Mutational analysis of a minibinder against dephospho-CoA kinase

The binder covered a long, largely helical surface of an alphaproteobacterial dephospho-CoA kinase, the enzyme that completes coenzyme A synthesis. Hydrophobic patches on this surface were interspersed with charged side chains and exposed backbone. All structures and effects described here were computed, and none rested on a binding measurement.

Target sequence: MSIKLGLTGSIGMGKSTTAGFFRDYKVPVWDADAEVKKLYAHAGAAVLPIGELVPDAINEGFVNREVLKAEIAKDEALLTRIEAVLRPLLAASRQQFHTQHKQTPLMVFDIPLLFETDAESWMDYVLVVTAPEEVQRDRVMKRGSMSEALLNTILARQMPDTEKRALADFIFDTSQGMDHTKAEVKALIEALEQEDA

Starting binder sequence: MELNYSLAELLSNPGLYDKWKEEKEELREKFHEKYKKYGKFFRYFLIFYLFVLSDDSDEDDDEEIISLIEKIEELILKEQ

Predicted starting complex, target first:
């Protein structure tokens, strides 16, 4: 019916930009990070159940992530309870998205740690975005959002890029310019939509 | 870059598509076994990743975040 394309890649590899190109071509994209933000926003589905766990984290009807982080640091068991709240909500969001777009030939699921969490089992294909390590590090450092020590800590706890690429059905090297990546997105869409016919 | 088969080859040849899927499944099984003991860690790390790596404020102490990641990892792996 509709083709499910998983989109993943290590931090700094151009996943968000690539997802944007799919949206530019009117392909529906489910973004796990954006969905968590919606769940935490005012009137989001996570507000009430998180408030039952951590009342102080609810600030004017939304979840305050900084308070939640501070509480997790005091008691890491809280993370497992938060995960138990969020996992079914994210699954429901993903299922609703799938049902809503079942008439389209292609939809994209933008998921960090896609292979590490076995999310690829739900996909028809997986696209991995990659770049040379020096490009990856330059992108992350240019943003100024984290130290090199934190970056190394995160990378050490993810499946290495070489292994992700071995498991991928398609690979985009995002270091060859935005126009090149956008053209690759268009070509992949055209090929996959032909298969659906 | 170097997938086993081109996109055009896969989509125009159903037999090649089936072979390609079979080879990918064998690789998945290998990596699944390699990472099996970290499964709980990855689920919790995903949730933490979504908190930490979505455009948060510069007020965070990266050292605190590193310590928390290491503490979560240690606790989960000790249970095994």
């Amino acid at each position: 019916m509709s083709i499910k394309l998983g989109l993943t890649g290590s931090i700094g590899m151009g996943k968000s930009t690539t997802a944007g190109f799919f949206r530019d071509y009117k392909v529906p994209v489910w973004d796990a990070d954006a969905e968590v933000k919606k769940l935490y926003a005012h009137a989001g589905a996570a507000v009430l159940p998180i408030g039952e766990l951590v009342p102080d984290a609810i600030n004017e009807g939304f979840v305050n992530r900084e308070v939640l982080k501070a509480e997790i640091a005091k008691d890491e068991a809280l993370l497992t309870r938060i995960e138990a709240v969020l996992r079914p909500l994210l699954a429901a969001s993903r299922q609703q998205f799938h049902t809503q777009h079942k008439q389209t030939p292609l939809m994209v699921f933008d998921i960090p740690l896609l292979f590490e969490t076995d999310a690829e089992s739900w996909m028809d294909y997986v696209l991995v975005v990659t770049a040379p390590e020096e490009v990856q590090r330059d992108r992350v450092m240019k943003r100024g959002s984290m130290s090199e020590a934190l970056l190394n800590t995160i990378l050490a706890r993810q499946m290495p890029d070489t292994e992700k690429r071995a498991l991928a059905d398609f690979i985009f090297d995002t270091s060859q310019g935005m126009d090149h990546t956008k053209a690759e997105v268009k070509a992949l869409i055209e090929a996959l939509e032909q298969e659906d016919a | 870059m170097e997938l086993n088969y081109s996109l055009a080859e896969l989509l125009s040849n159903p037999g090649l598509y089936d072979k390609w899927k079979e080879e990918k499944e064998e690789l998945r099984e290998k990596f699944h076994e390699k990472y099996k003991k970290y499964g709980k860690f990855f689920r919790y790390f995903l949730i933490f990743y979504l908190f930490v790596l979505s455009d948060d404020s510069d007020e965070d102490d990266d050292e605190e975040i590193i310590s928390l990641i290491e503490k979560i990892e240690e606790l989960i792996l000790k249970e095994q």

The 80-residue binder had three helices. The first lay against the target's C-terminal region, the long second helix ran past target Leu167 and Glu163 to Pro112 and Leu113, and the third met target Leu150 and Ile72. Each trial was compared with the working design, meaning the best sequence up to that point.

In trial 1, L7F with R28A appeared from the predictions to be a non-event for binding. In the first helix, Phe7 kept the leucine's contacts with target Phe170 and Ala191 but lost Leu188. In the second, Ala28 gave up a salt bridge to target Glu120 and only grazed Leu167. These losses carried no evident net cost, and neither mutation was kept.

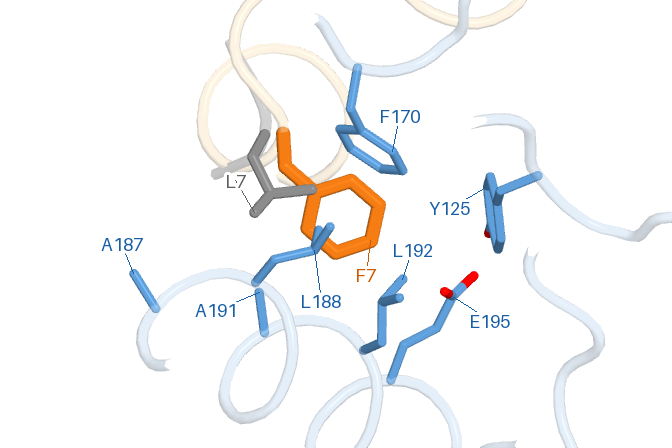
L7F near target Phe170, Leu188 and Ala191, with the old side chain in gray, the new one in orange and target residues in blue. Each close-up shows one of several predicted models, with close polar atoms joined by dashes; a bond that most other predictions lack is treated as absent in the text.

In trial 2, the binder with K24R and L68A was expected to bind less avidly than the working design. Arg24 stayed against target Leu167 and added a salt bridge to Asp169, whereas Ala68, in the third helix, no longer reached target Ile72 or Ala73. Lost packing may have outweighed the new ion pair, although the effects were not separated. Both were discarded.

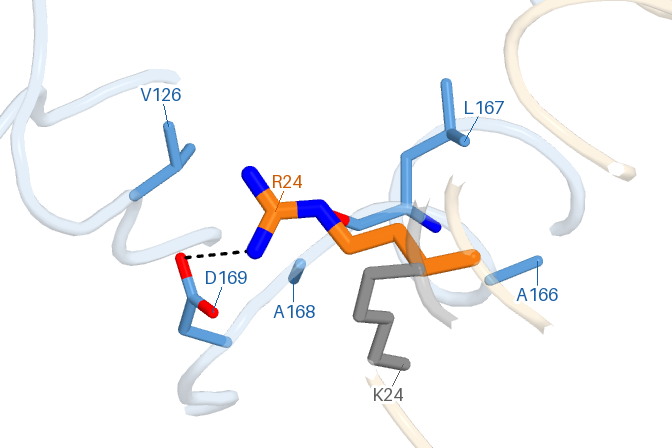
K24R beside target Leu167 and Asp169.

In trial 3, under F51M, the modelled interface became stronger. Binder Phe51, late in the second helix, had sat among target Tyr40, Leu68, Ile72 and Leu86. Methionine retained Tyr40, Leu86 and a backbone hydrogen bond to target Arg65. The shorter contact list did not explain the gain, though a slimmer side chain may have fitted more easily than the rigid ring. F51M entered the working design.

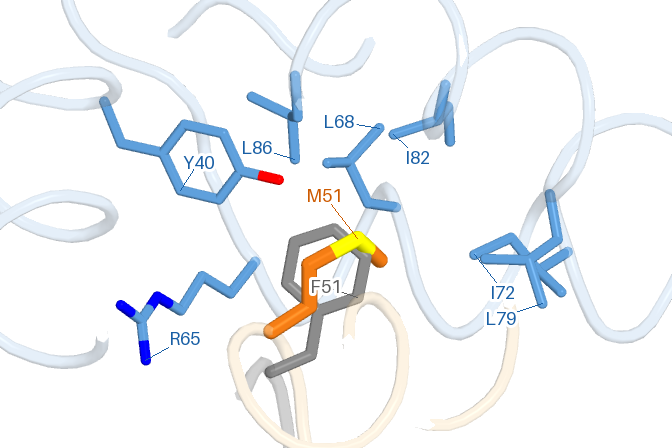
F51M among target Tyr40, Arg65, Leu68, Ile72 and Leu86.

In trial 4, for the variant with K21R and F31K, predicted binding improved. Binder Lys21 had made no lasting contact, but Arg21 paired with target Asp169, lay against Tyr125 and hydrogen-bonded to the Asp124 backbone. Binder Phe31 had rested on target Glu163 and Leu167. Lys31 formed salt bridges with target Asp118 and Glu120, bonded to the Phe115 backbone, and packed against Phe115, Met159 and Leu167. Both cations plausibly suited this acidic stretch, and both were carried forward.

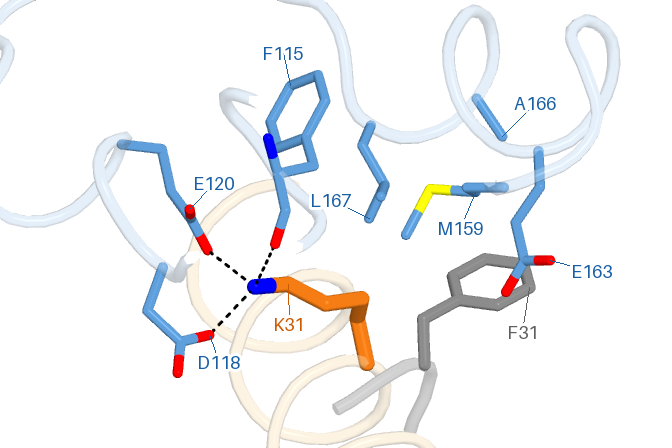
F31K with target Phe115, Asp118, Glu120, Met159 and Leu167.

In trial 5, the K24I variant's computed binding underperformed that of the working design. Binder Lys24 had been donating hydrogen bonds to the backbone of target Ala166 and Ala168. Isoleucine touched target Leu167 and Asp169 but had no side-chain donor, suggesting that hydrophobic contact was a poor substitute here. Lysine was retained.

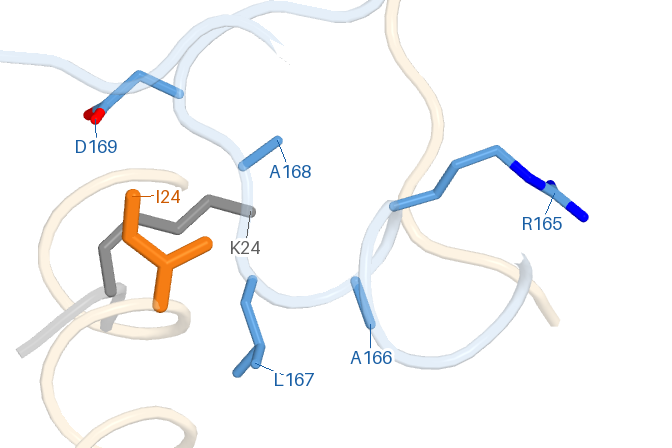
K24I beside target Ala166, Leu167, Ala168 and Asp169.

In trial 6, M1G with K31N amounted to a large predicted loss for binding. Neither residue at the binder's N-terminus held a steady target contact. Asn31, short and neutral, touched only target Leu167, forfeiting both salt bridges and the bond to the Phe115 backbone. That loss was the likelier cause, although K31N was not tested alone. The pair was rejected.

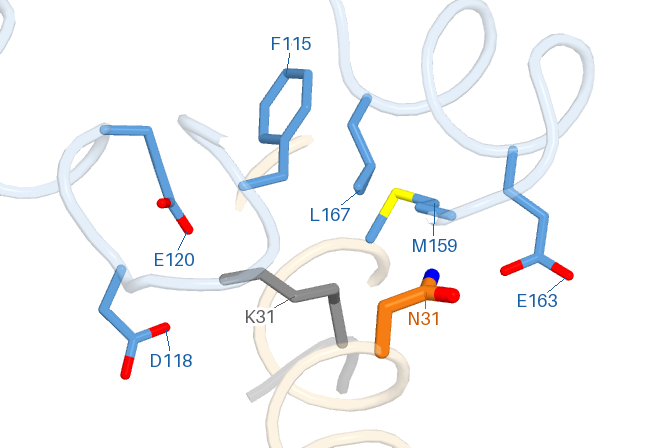
K31N near target Phe115, Asp118, Glu120 and Leu167.

In trial 7, the binder with L68V was expected to bind about as avidly as the working design. Valine kept the contact with target Ala73 and lost that with Ile72, while the binder's loop residue Glu59 gained contacts with target Gly144 and Met146. A modest shortening seemed tolerable, but Leu68 stayed in the binder.

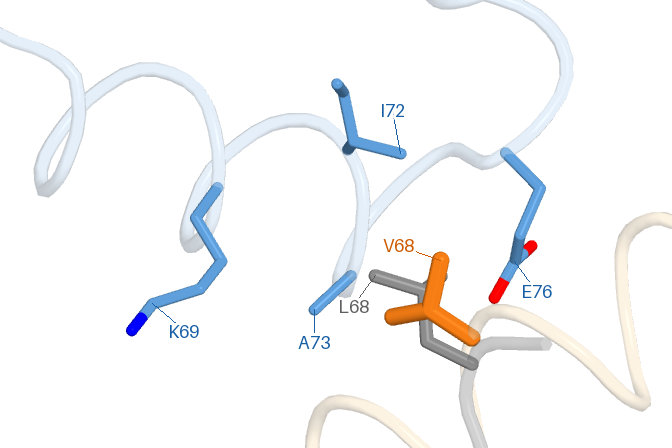
L68V facing target Ile72 and Ala73.

In trial 8, under K31L and F45W, the predicted interface became weaker. Leu31 packed against target Glu163 and Leu167 without any of the lysine's polar bonds. Trp45 preserved the phenylalanine's contacts with target Leu113, Ile154 and Arg157 and added a hydrogen bond to the Arg157 backbone. As in trial 6, the result was consistent with a preference for positive charge at position 31, though the larger ring could have contributed. Neither was kept.

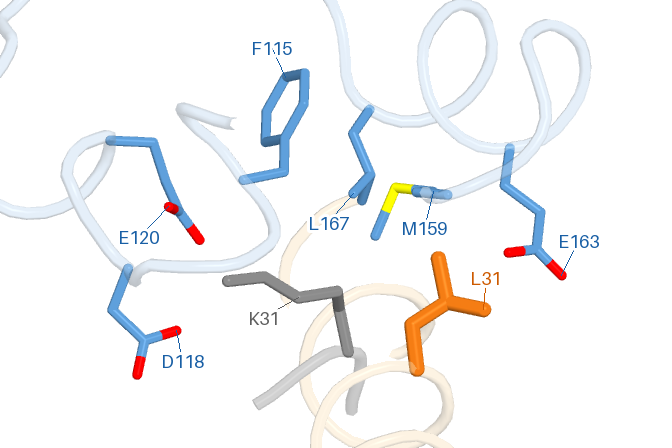
K31L near target Asp118, Glu120, Glu163 and Leu167.

In trial 9, for the variant with F42R and L50F, modelled binding deteriorated. Binder Phe42 had lain against target Glu116, whereas Arg42 merely brushed the like-charged Arg157. Binder Leu50 had nestled among target Ala32, Asp33, Val36 and Pro112, but Phe50 touched only Leu113, perhaps because the ring did not fit that niche. Either loss could have been responsible, and both mutations were dropped.

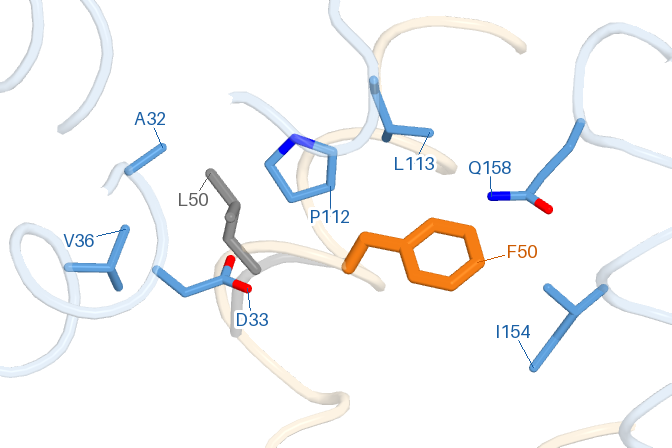
L50F with target Ala32, Asp33, Val36, Pro112 and Leu113.

In trial 10, the variant with L46V and L53A fell short of the working design in predicted binding. Both mutations shortened leucines in the second helix. Val46 still met target Pro112 and Leu113 but not Thr117, and Ala53 lost target Ile154, scarcely reaching Arg65. Reduced hydrophobic packing was a reasonable explanation, without a clear division between the sites. The working design was unchanged.

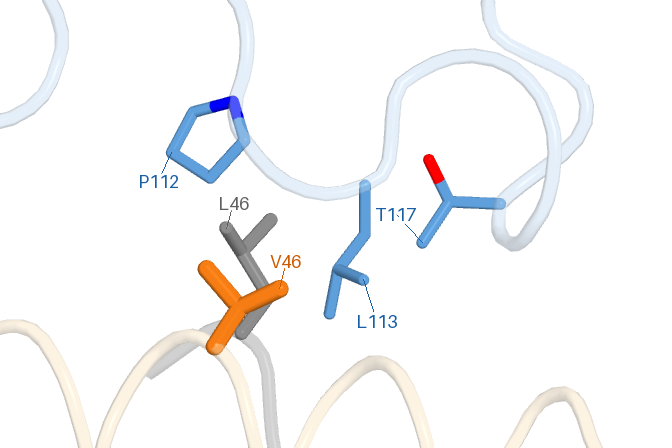
L46V beside target Pro112, Leu113 and Thr117.

In trial 11, L53I with D56M represented a predicted gain for binding. Ile53 maintained the leucine's contact with target Ile154. In the binder's following loop, Asp56 had made only fleeting contact with target Ser145, whereas Met56 settled against Leu150. Replacing a carboxylate with a nonpolar chain plausibly extended the hydrophobic interface, though neither mutation was tested alone. Both joined the working design.

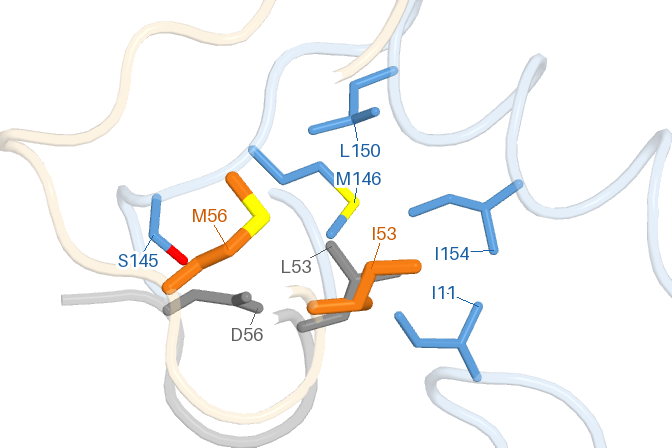
L53I and D56M near target Ser145, Leu150 and Ile154.

In trial 12, the D62N binder was expected to match the working design in binding strength. At the start of the third helix, Asn62 preserved the aspartate's hydrogen bonds to the side chain and backbone of target Ser147, adding a bond to the Ser145 backbone and contact with Met146. The negative charge thus appeared dispensable, but D62N was not adopted.

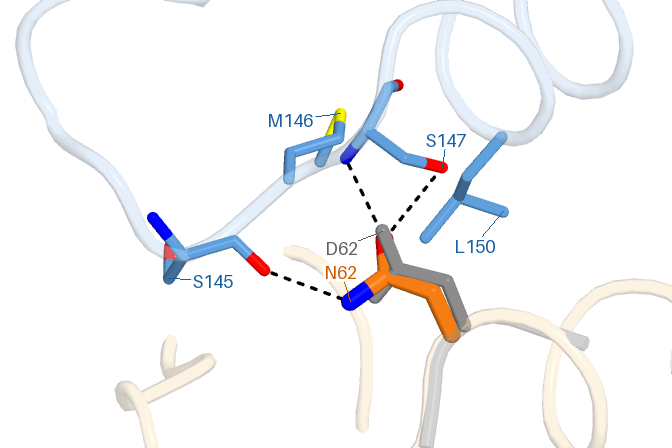
D62N beside target Ser145, Met146, Ser147 and Leu150.

In trial 13, under M51T, the computed interface became neither stronger nor weaker. Binder Met51 had by then been touching target Leu68, Ile72, Ile82 and Leu86. Threonine kept only Leu68 of these, but packed against and hydrogen-bonded to target Tyr40. Together with trial 3, this suggested that the site accepted quite different side chains less bulky than phenylalanine. Methionine remained.

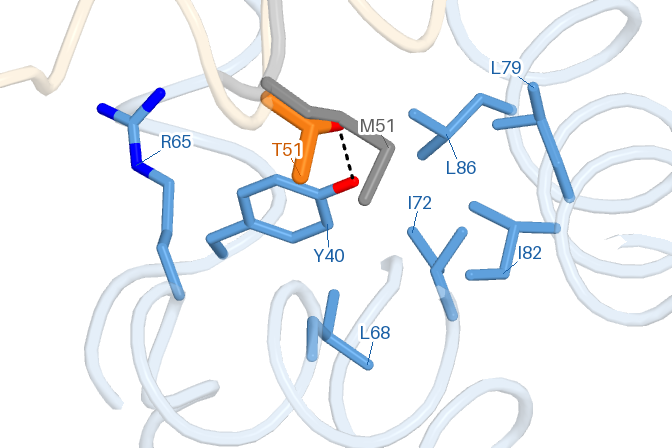
M51T among target Tyr40, Leu68, Ile72, Ile82 and Leu86.

In trial 14, for the variant with A8Q and L11F, predicted binding persisted essentially unchanged. Binder position 8 stayed clear of the target. Phe11 added target Tyr125 and Leu192 to the leucine's contacts with Ala191 and Glu195. As in trial 1, an aromatic ring in the first helix brought no evident advantage, and the pair was set aside.

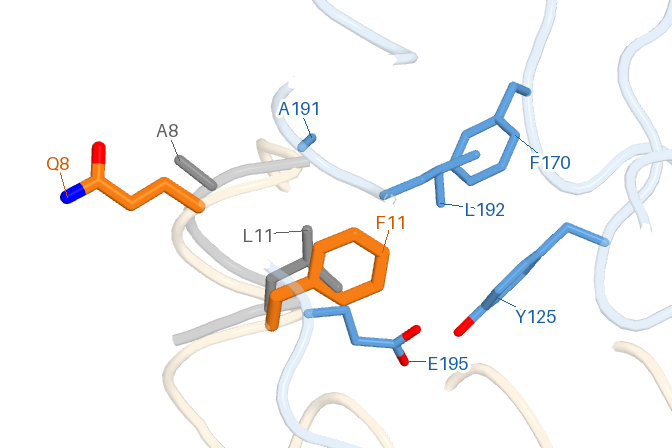
L11F and A8Q, with target Tyr125, Ala191, Leu192 and Glu195.

In trial 15, the variant with Y35A and S54H greatly underperformed the working design in modelled binding. Binder Tyr35 had packed against target Met159 and Glu163 and hydrogen-bonded to the latter, whereas alanine only skimmed Asp118. His54 kept the serine's hydrogen bond to target Asp33 and also leaned on that residue. The missing tyrosine was the more apparent explanation, although strain from the histidine was not excluded. Both were rejected.

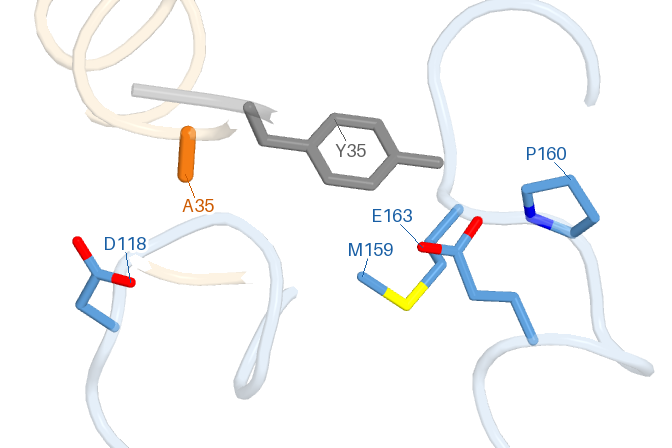
Y35A near target Asp118, Met159 and Glu163.

In trial 16, L3N was, by prediction, of no real consequence for binding. Neither leucine nor asparagine in the binder's N-terminal loop held a steady contact, so the polarity of this position probably mattered little. It was not carried forward.

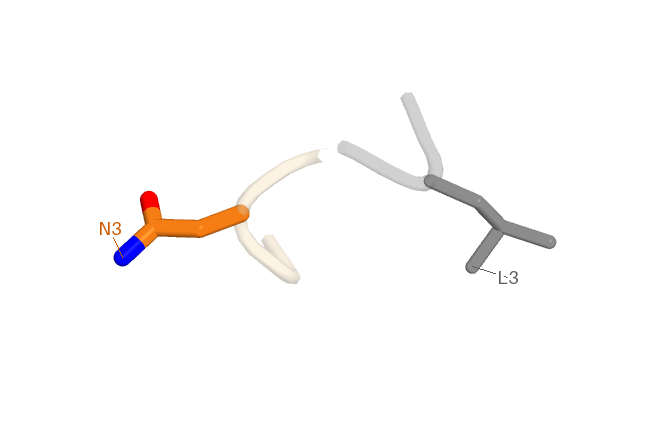
L3N, with the old binder laid onto the new pose and no target residue close enough to be drawn.

In trial 17, the binder with L46S and V52F was expected to bind roughly as avidly as the working design. Ser46 lost target Pro112 and Thr117, keeping only Leu113. Binder Val52 had touched only target Lys69, while Phe52 also reached Arg65, Leu68 and Ile72 and made a backbone hydrogen bond to Arg65. The gain may have offset the loss, or position 46 may simply have been tolerant, which would point to L53A in trial 10. Neither was adopted.

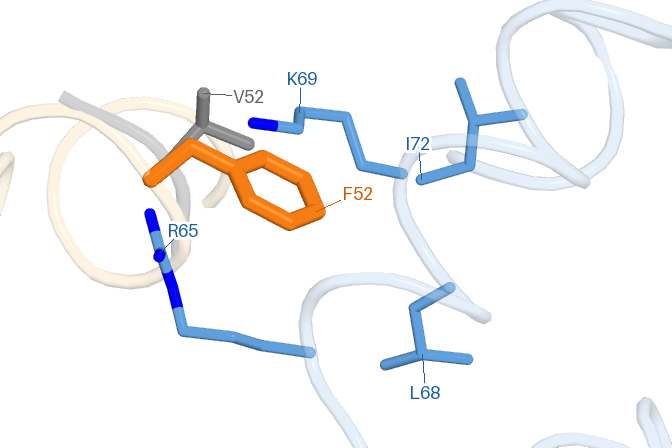
V52F with target Arg65, Leu68, Lys69 and Ile72.

In trial 18, under E59P and D62N, the predicted interface kept about the same strength. Pro59 gave the binder loop a contact with target Ser145 that glutamate had lacked, and Asn62 repeated the hydrogen bonds seen in trial 12. These additions again brought no discernible benefit and were not kept.

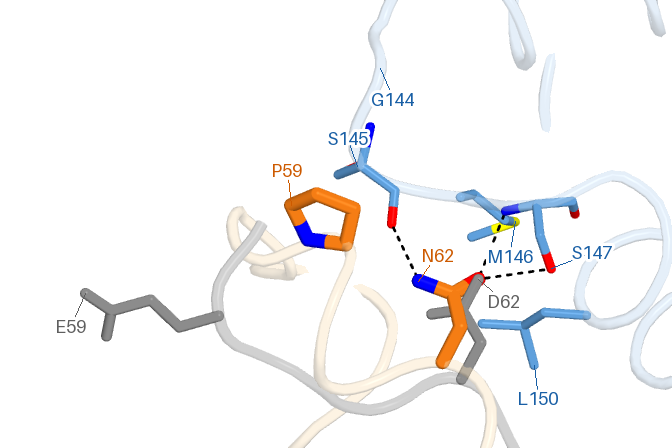
D62N and E59P beside target Ser145, Met146 and Ser147.

The best design overall was that of trial 11, carrying K21R, F31K, F51M, L53I and D56M. Its predicted binding was far better than that of the starting binder, and its interface was modelled with confidence.

Final binder sequence: MELNYSLAELLSNPGLYDKWREEKEELREKKHEKYKKYGKFFRYFLIFYLMVISDMSDEDDDEEIISLIEKIEELILKEQ

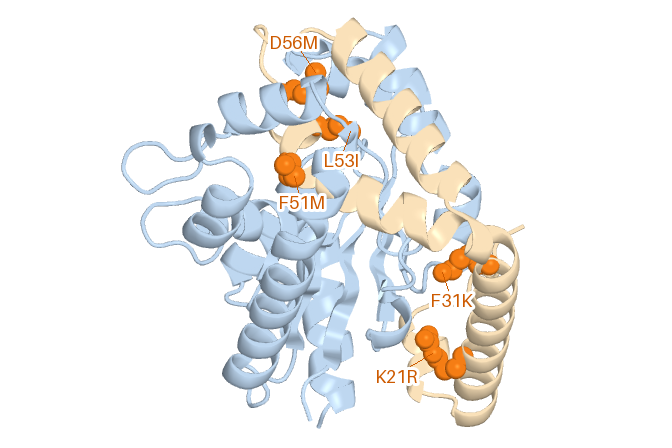
The final complex, with the target in pale blue, the binder in pale orange and side chains that differ from the start as orange spheres.

The predictions favored a binder whose second helix matched the target's acidic stretch with long cations: Arg21 at target Asp169, Lys24 at the Ala166 and Ala168 backbone, and Lys31 at Asp118 and Glu120. They also favored binder Tyr35 against target Met159 and Glu163. Further along, the preferred side chains were hydrophobic, with Phe42 at target Glu116, Leu50 by Val36 and Pro112, Met51 by Leu86, Ile53 on Ile154 and Met56 on Leu150. Apart from those at positions 24 and 51, these preferences were inferred from paired mutations.

Predicted binding suffered in variants that removed the charge at binder position 24 or 31, cut position 35, 53 or 68 back to alanine, or combined arginine at 42 with phenylalanine at 50. Larger rings in the first helix and extra contacts around target Ser145 offered no predicted advantage.